# Minibinder mutants against a DUF2493 domain-containing protein

The target is a DUF2493 domain-containing protein: MTFKVIIAGGRTFNDYEMLKAVCKAALQHKKDIEVVSGTANGADKLGERYAKENGLKLTQFPADWNRYGKSAGYKRNREMALYADALIAFWDGKSKGTKHMIDLAKKSALQIRVKHY

Starting binder: MRKVRLKSKKAMRDFYRRKLRLLGITNFTVENTEDPDVIHVTIIDGDEDIIVPFYTMDNGIPTLYPGTPTTVLADAILRADGDDDEEEVVEQ

Computed backbone of the complex, before any changes:
């Protein structure tokens, strides 16, 4: 049984060492990990890098901007929340997109870790 | 293994608060959610918030939310005991 974890956060988040430390602490007792990414810049891309460097399965949920326009990111976040088991979020306390992802994870009863930076 | 049957959402929240205190956790919140069957335990650890969803069953027995994989932290919360490993609450 894979443990599906969304790694998400600010689009300008660039602290890969912090991301590695948080993910190691959060995932150290899990086997068969799948990283779930929204493919946005920042934390999403660093989460993808983490999956690659650690040999973890990666599943991507790109937003369909052509079909849904401005709401595509929010619809993609909802799909991820319904798919995954957990969220690790890197949040500056201000990003509305990251707050929305956290709120959706709460509504879907995911296990959540929020690292404030 | 401890089984408790709790009669209200307030009693359920108080159960989790007691468990957290038994683990030595002092910076937390325990709150109802928009889902009437789910309670969030939030542990605040420096610049991290850790949120664990727990399910309030119709029968009043605390458990993890169905389908959520068990974490070491969540399991520790459910199983936390004081000096005595077993308690039973008799329903009226």
């Amino acid at each position: 049984m894979t443990f599906k974890v969304i790694i998400a956060g600010g689009r300008t988040f660039n602290d890969y060492e912090m991301l590695k430390a948080v993910c190691k602490a959060a995932l150290q007792h899990k086997k068969d990990i799948e990283v779930v990414s929204g493919t946005a810049n920042g934390a999403d891309k660093l989460g993808e890098r983490y999956a690659k460097e650690n040999g973890l399965k990666l599943t991507q949920f790109p937003a369909d901007w052509n079909r849904y326009g401005k709401s595509a990111g929010y619809k993609r976040n909802r799909e991820m929340a319904l798919y995954a088991d957990a969220l690790i979020a890197f949040w500056d306390g201000k990003s509305k997109g990251t707050k929305h992802m956290i709120d959706l994870a709460k509504k879907s009863a995911l296990q959540i870790r929020v690292k404030h930076y | 293994m401890r089984k408790v049957r709790l009669k209200s959402k307030k009693a359920m929240r108080d159960f989790y608060r007691r468990k957290l205190r038994l683990l030595g956790i002092t910076n937390f919140t325990v709150e109802n959610t928009e889902d009437p069957d789910v309670i969030h335990v939030t542990i605040i650890d420096g610049d991290e918030d850790i949120i664990v969803p727990f399910y309030t069953m119709d029968n009043g027995i605390p458990t993890l939310y169905p389908g959520t994989p068990t974490t070491v932290l969540a399991d520790a919360i459910l199983r936390a005991d004081g000096d005595d490993d077993e308690e039973e609450v008799v329903e009226q």

All structures and effects on binding described here are computed predictions, not measurements.

## The strand 4 edge and nearby loops

The first mutant combines E48G and T71E. In the starting binder, which serves as the reference, Glu48 forms salt bridges with target Arg113 and Lys115, while Thr71 only grazes target Lys30 and Gln111. Against the reference, this mutant loses heavily on predicted affinity. No bound arrangement can be modelled reliably. Removing an acid from between two basic side chains is a plausible cause, but the two mutations are not tested separately.

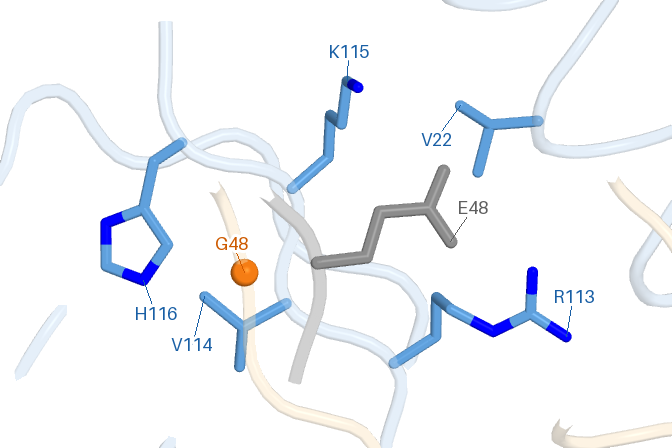
E48G near target Arg113 and Lys115, with the old side chain in gray, the new one in orange and target residues in blue. In every panel, a dashed line is a polar contact in that particular model; the description keeps to bonds found in a majority of the models.

T68D and T71S change a binder loop in which Thr68 rests against target Gln111 and Thr71 makes only glancing contact. Once both are in the sequence, affinity is expected to be higher, and this mutant becomes the reference. Asp68 forms a salt bridge with target Lys30 and a hydrogen bond to Gln111, and binder Thr70 gains a hydrogen bond to the same lysine. These polar links may help, though neither mutation can be credited alone.

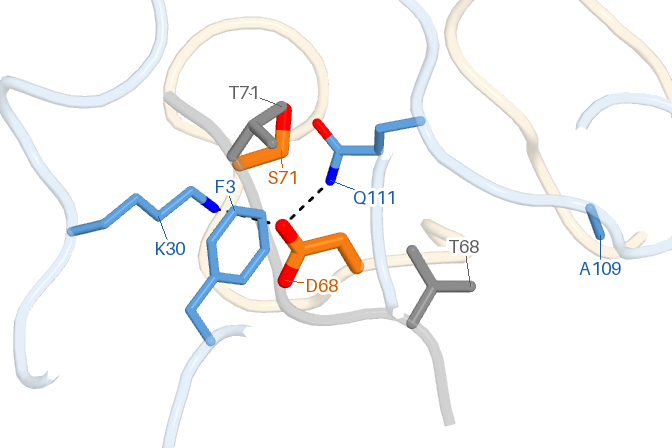
T68D and T71S beside target Phe3, Lys30 and Gln111.

D47I replaces a loop aspartate that pairs with the charge of target Lys115 and shares a backbone hydrogen bond with target His116. Computed affinity following D47I turns out far lower, so Asp47 stays. The prediction offers no dependable complex to inspect. A hydrophobic side chain that branches next to the backbone may suit this loop poorly, disturbing the entry into strand 4.

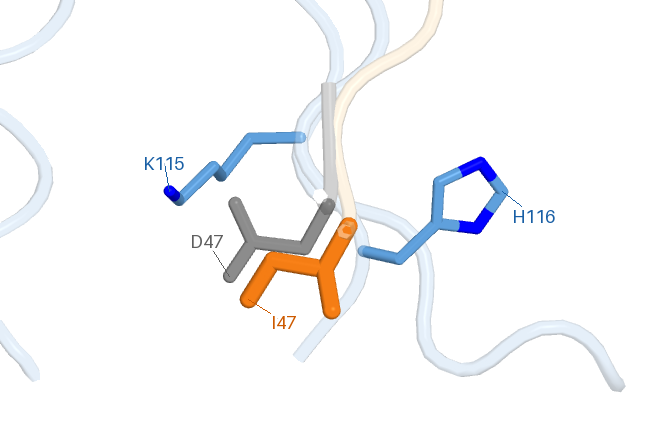
D47I next to target Lys115 and His116.

D49T falls within strand 4, where binder Asp49 pairs its backbone with target Val114 and hydrogen-bonds to target His116. According to the prediction, D49T makes the binder better at holding the target, and it is carried forward. Thr49 keeps both bonds, while binder Ile51 now meets target Lys106 and binder Thr70 gains a backbone hydrogen bond to target Lys30. Threonine favors strands more than aspartate does, so it may steady the pairing.

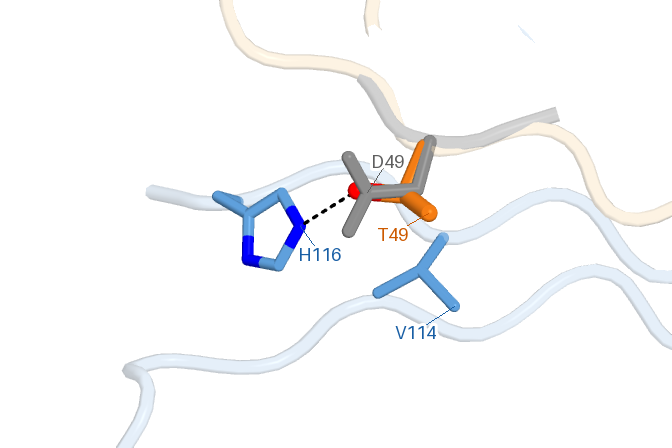
D49T alongside target Val114 and His116.

## Around target Ala109, and binder helix 1

G67V adds a side chain at a loop glycine that has no lasting contact with the target. Against the reference, the G67V mutant wins on modelled affinity by a wide margin and takes its place. Val67 lies against target Ala109. It probably covers that small nonpolar patch, and may also make the loop less flexible.

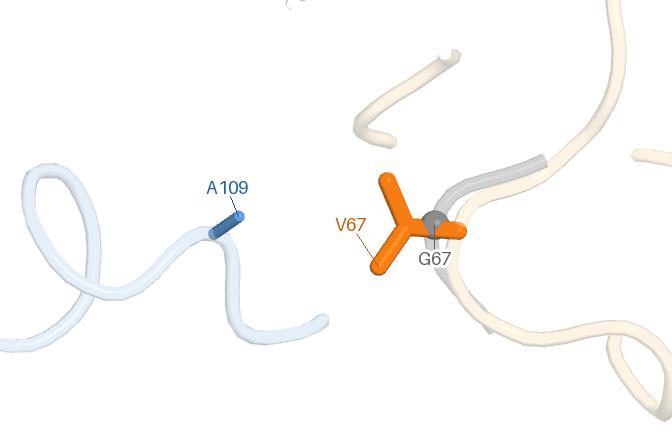
G67V with target Ala109.

P53F exchanges the strand 4 proline that nestles against target Ala109, Leu110 and Gln111. With P53F in the sequence, predicted affinity is much lower, and the mutation is dropped. The binder can no longer be placed on the target with any certainty. The large aromatic ring may not fit where the compact proline sits, and proline's restraint on the backbone is also lost.

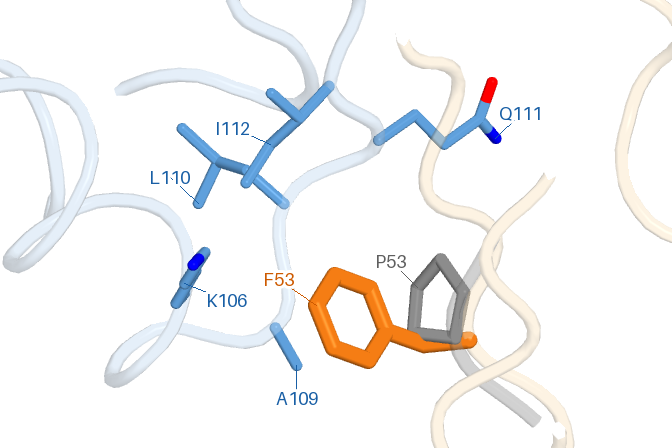
P53F near target Ala109, Leu110 and Gln111.

Y16L lies in binder helix 1, where Tyr16 makes no persistent contact with the target. Computed affinity after Y16L comes out higher, and the mutation joins the reference. Leu16 also stays clear of the target, but binder Val38 now touches target Ala109. Direct contacts do not explain the gain, which may reflect repacking within the binder.

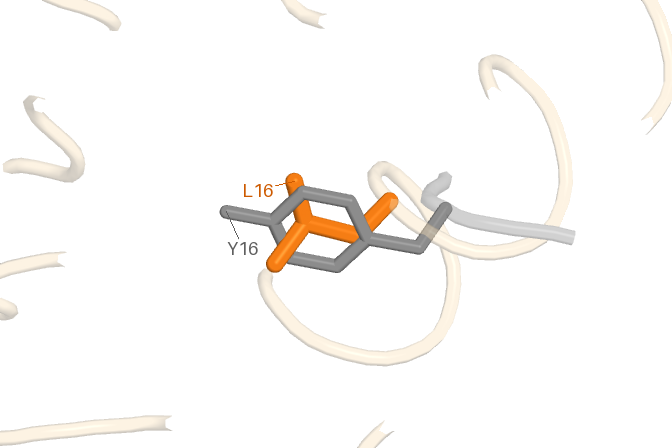
Y16L, with no target residue close enough to be drawn.

## Side chains facing the target's lysines and Gln111

D47H returns to the aspartate that engages target Lys115 and the backbone of His116. According to the prediction, it leaves the binder no better or worse at holding the target, so the reference stands. His47 keeps the backbone bond but gives up the salt bridge and packing with Lys115. The charge therefore seems dispensable, which suggests that isoleucine's difficulty here lies in its shape or hydrophobicity.

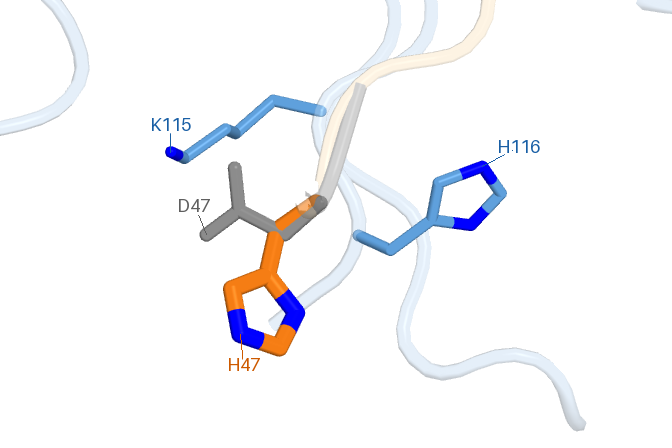
D47H next to target Lys115 and His116.

V52L lengthens a strand 4 side chain that only brushes target Gln111. Against the reference, the V52L mutant ties on predicted affinity and is not kept. Leu52 makes fuller contact with Gln111, but nonpolar bulk against this polar residue apparently adds little.

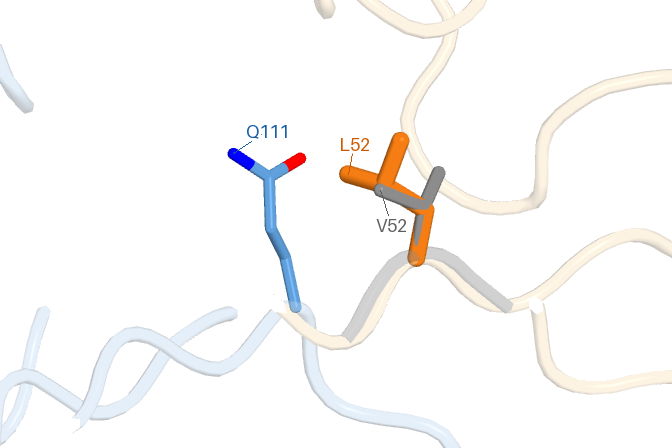
V52L beside target Gln111.

T70S removes a methyl group from the loop threonine that hydrogen-bonds to target Lys30 through both backbone and side chain. Once T70S is in place, expected affinity is about the same, and Thr70 stays. Ser70 loses the backbone bond but keeps the other, so a hydroxyl may be enough here.

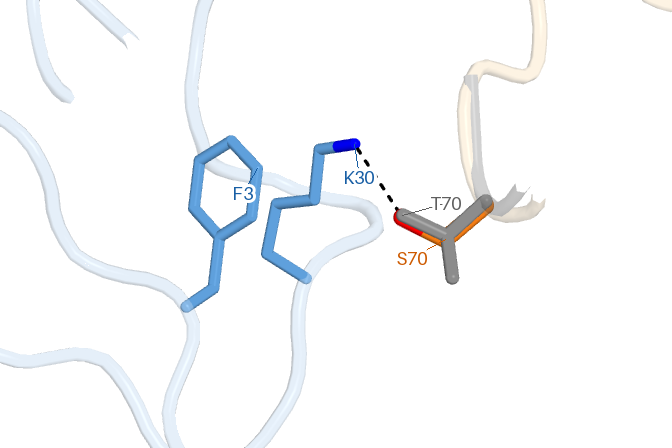
T70S near target Phe3 and Lys30.

H40Q alters strand 3, where binder His40 leans on target Lys106. Modelled affinity following H40Q turns out essentially unchanged, and the reference is retained. Gln40 hydrogen-bonds to the backbone of Lys106 instead of packing against it, seemingly an even trade.

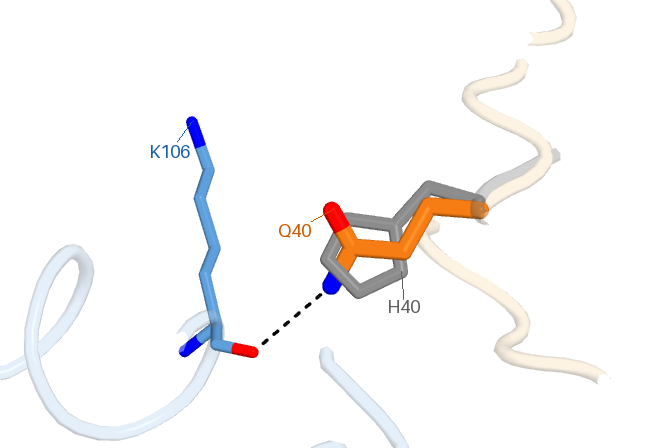
H40Q with target Lys106.

D68L replaces the loop aspartate that forms a salt bridge with target Lys30 and touches target Gln111. The prediction has D68L holding the target about as well as the reference, which keeps Asp68. Leu68 lies against target Phe3, Asp85 and Gln111, and that glutamine also gains packing from binder Val52 and a hydrogen bond from binder Ser71. These contacts probably offset the missing salt bridge.

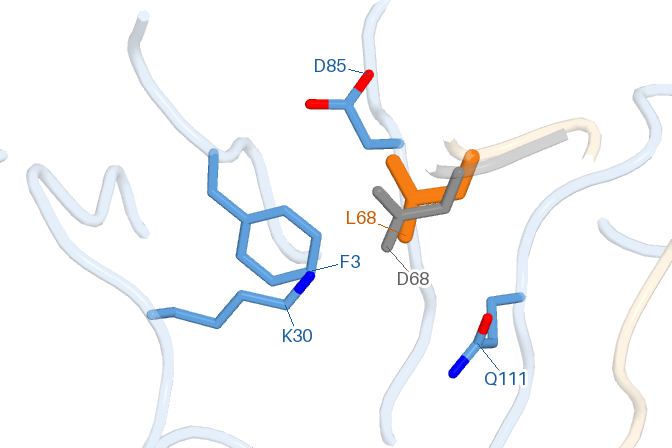
D68L among target Phe3, Lys30, Asp85 and Gln111.

V67M and D68N change two loop neighbors: Val67, which covers target Ala109, and Asp68, which meets target Lys30 and Gln111. Against the reference, the pair loses by a wide margin on computed affinity and is set aside. Met67 still touches Ala109 and Asn68 still touches Gln111, but the salt bridge is gone. Since D68L tolerates that loss, the cause may be the longer, more flexible methionine, or asparagine's lack of compensating contacts. This mutant cannot separate the two.

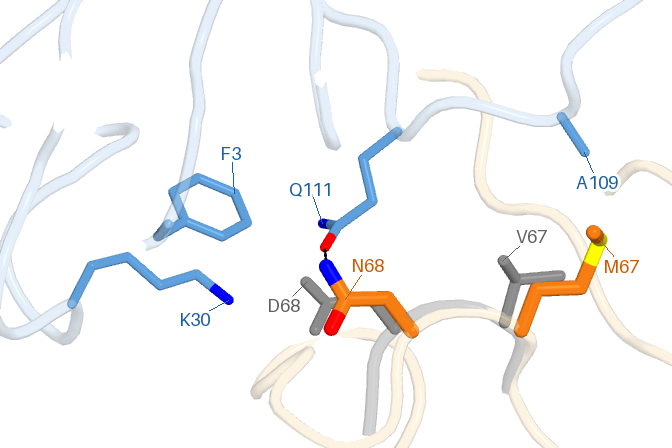
V67M and D68N near target Lys30, Ala109 and Gln111.

## Along binder strands 3 and 4

E48D shortens the glutamate that bridges target Arg113 and Lys115. With E48D in the sequence, predicted affinity is roughly unchanged, so Glu48 remains. Asp48 keeps both salt bridges but no longer packs against Lys115. Binder Asp47 loses its own bridge to that lysine and settles against target His116. The negative charge at position 48 seems to matter more than side-chain length.

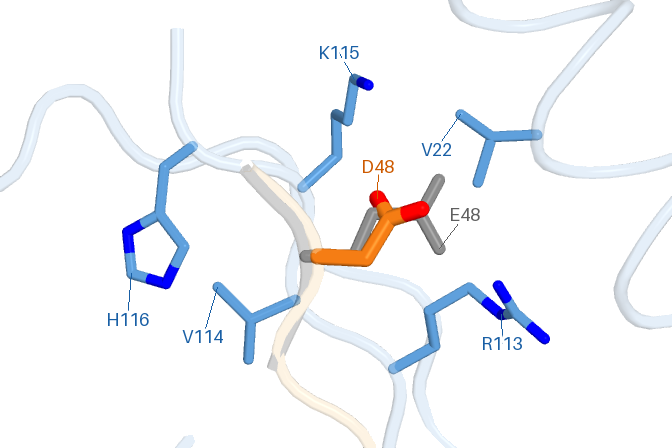
E48D facing target Arg113, Lys115 and His116.

H40Y and V52T replace the histidine on target Lys106 and the valine that skims target Gln111. Computed affinity following the pair turns out about the same, and neither is adopted. Tyr40 hydrogen-bonds to the backbone of target Lys106 and Leu110 and rests on Lys106 and Ala109, while Thr52 and the backbone of binder Ile51 bond to target Gln111. However, Ile51 loses contact with target Lys106, as does binder Val67 with target Ala109, so the gains and losses may cancel.

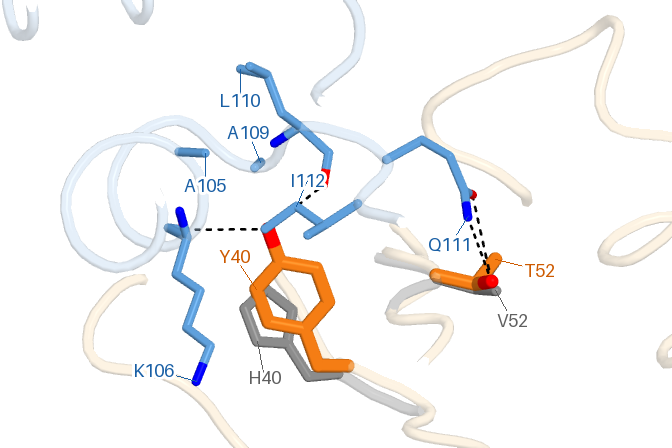
H40Y and V52T with target Lys106, Ala109, Leu110 and Gln111.

P53L puts leucine in place of the proline seated on target Ala109, Leu110 and Gln111. According to the prediction, P53L makes the binder far worse at holding the target, and Pro53 stays. Leu53 reaches Ala109 and Leu110 but not Gln111, and binder Val38 comes away from target Ala109. As with phenylalanine, the likely problem is the loss of proline's compact, rigid shape.

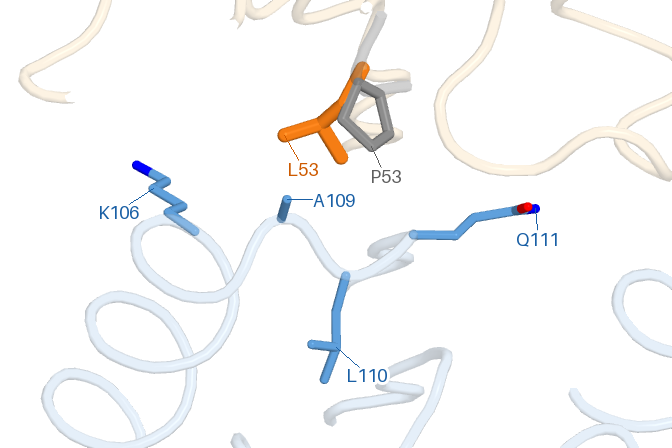
P53L near target Ala109, Leu110 and Gln111.

## The whole interface

The best design carries Y16L, D49T, G67V, T68D and T71S. Its interface is modelled with confidence, and its predicted binding is far better than that of the starting binder.

Final binder: MRKVRLKSKKAMRDFLRRKLRLLGITNFTVENTEDPDVIHVTIIDGDETIIVPFYTMDNGIPTLYPVDPTSVLADAILRADGDDDEEEVVEQ

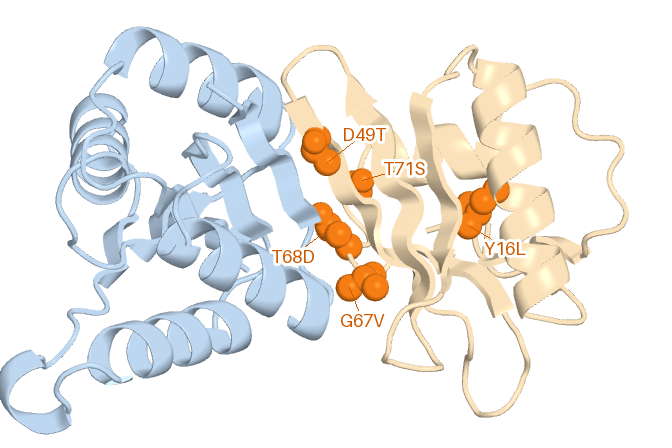
The final complex, with the target in pale blue, the binder in pale orange and side chains that differ from the start as orange spheres.

The predictions favor a binder whose residues 47, 49 and 51 pair their backbones with target His116, Val114 and Ile112. Along this edge, they prefer strand-forming threonine at binder position 49 and accept either acid at 48, facing target Arg113 and Lys115. Around target Ala109, they favor compact nonpolar side chains: binder Pro53 and Val67, joined by Val38 when position 16 is leucine. Near target Lys30, binder position 68 can offer either a salt bridge or leucine's broader packing, and either threonine or serine serves at 70.

The extra contacts tried at binder positions 40 and 52 bring no predicted gain. The changes to avoid, on these predictions, are bulky replacements for Pro53, isoleucine at 47, and the combinations E48G with T71E and V67M with D68N.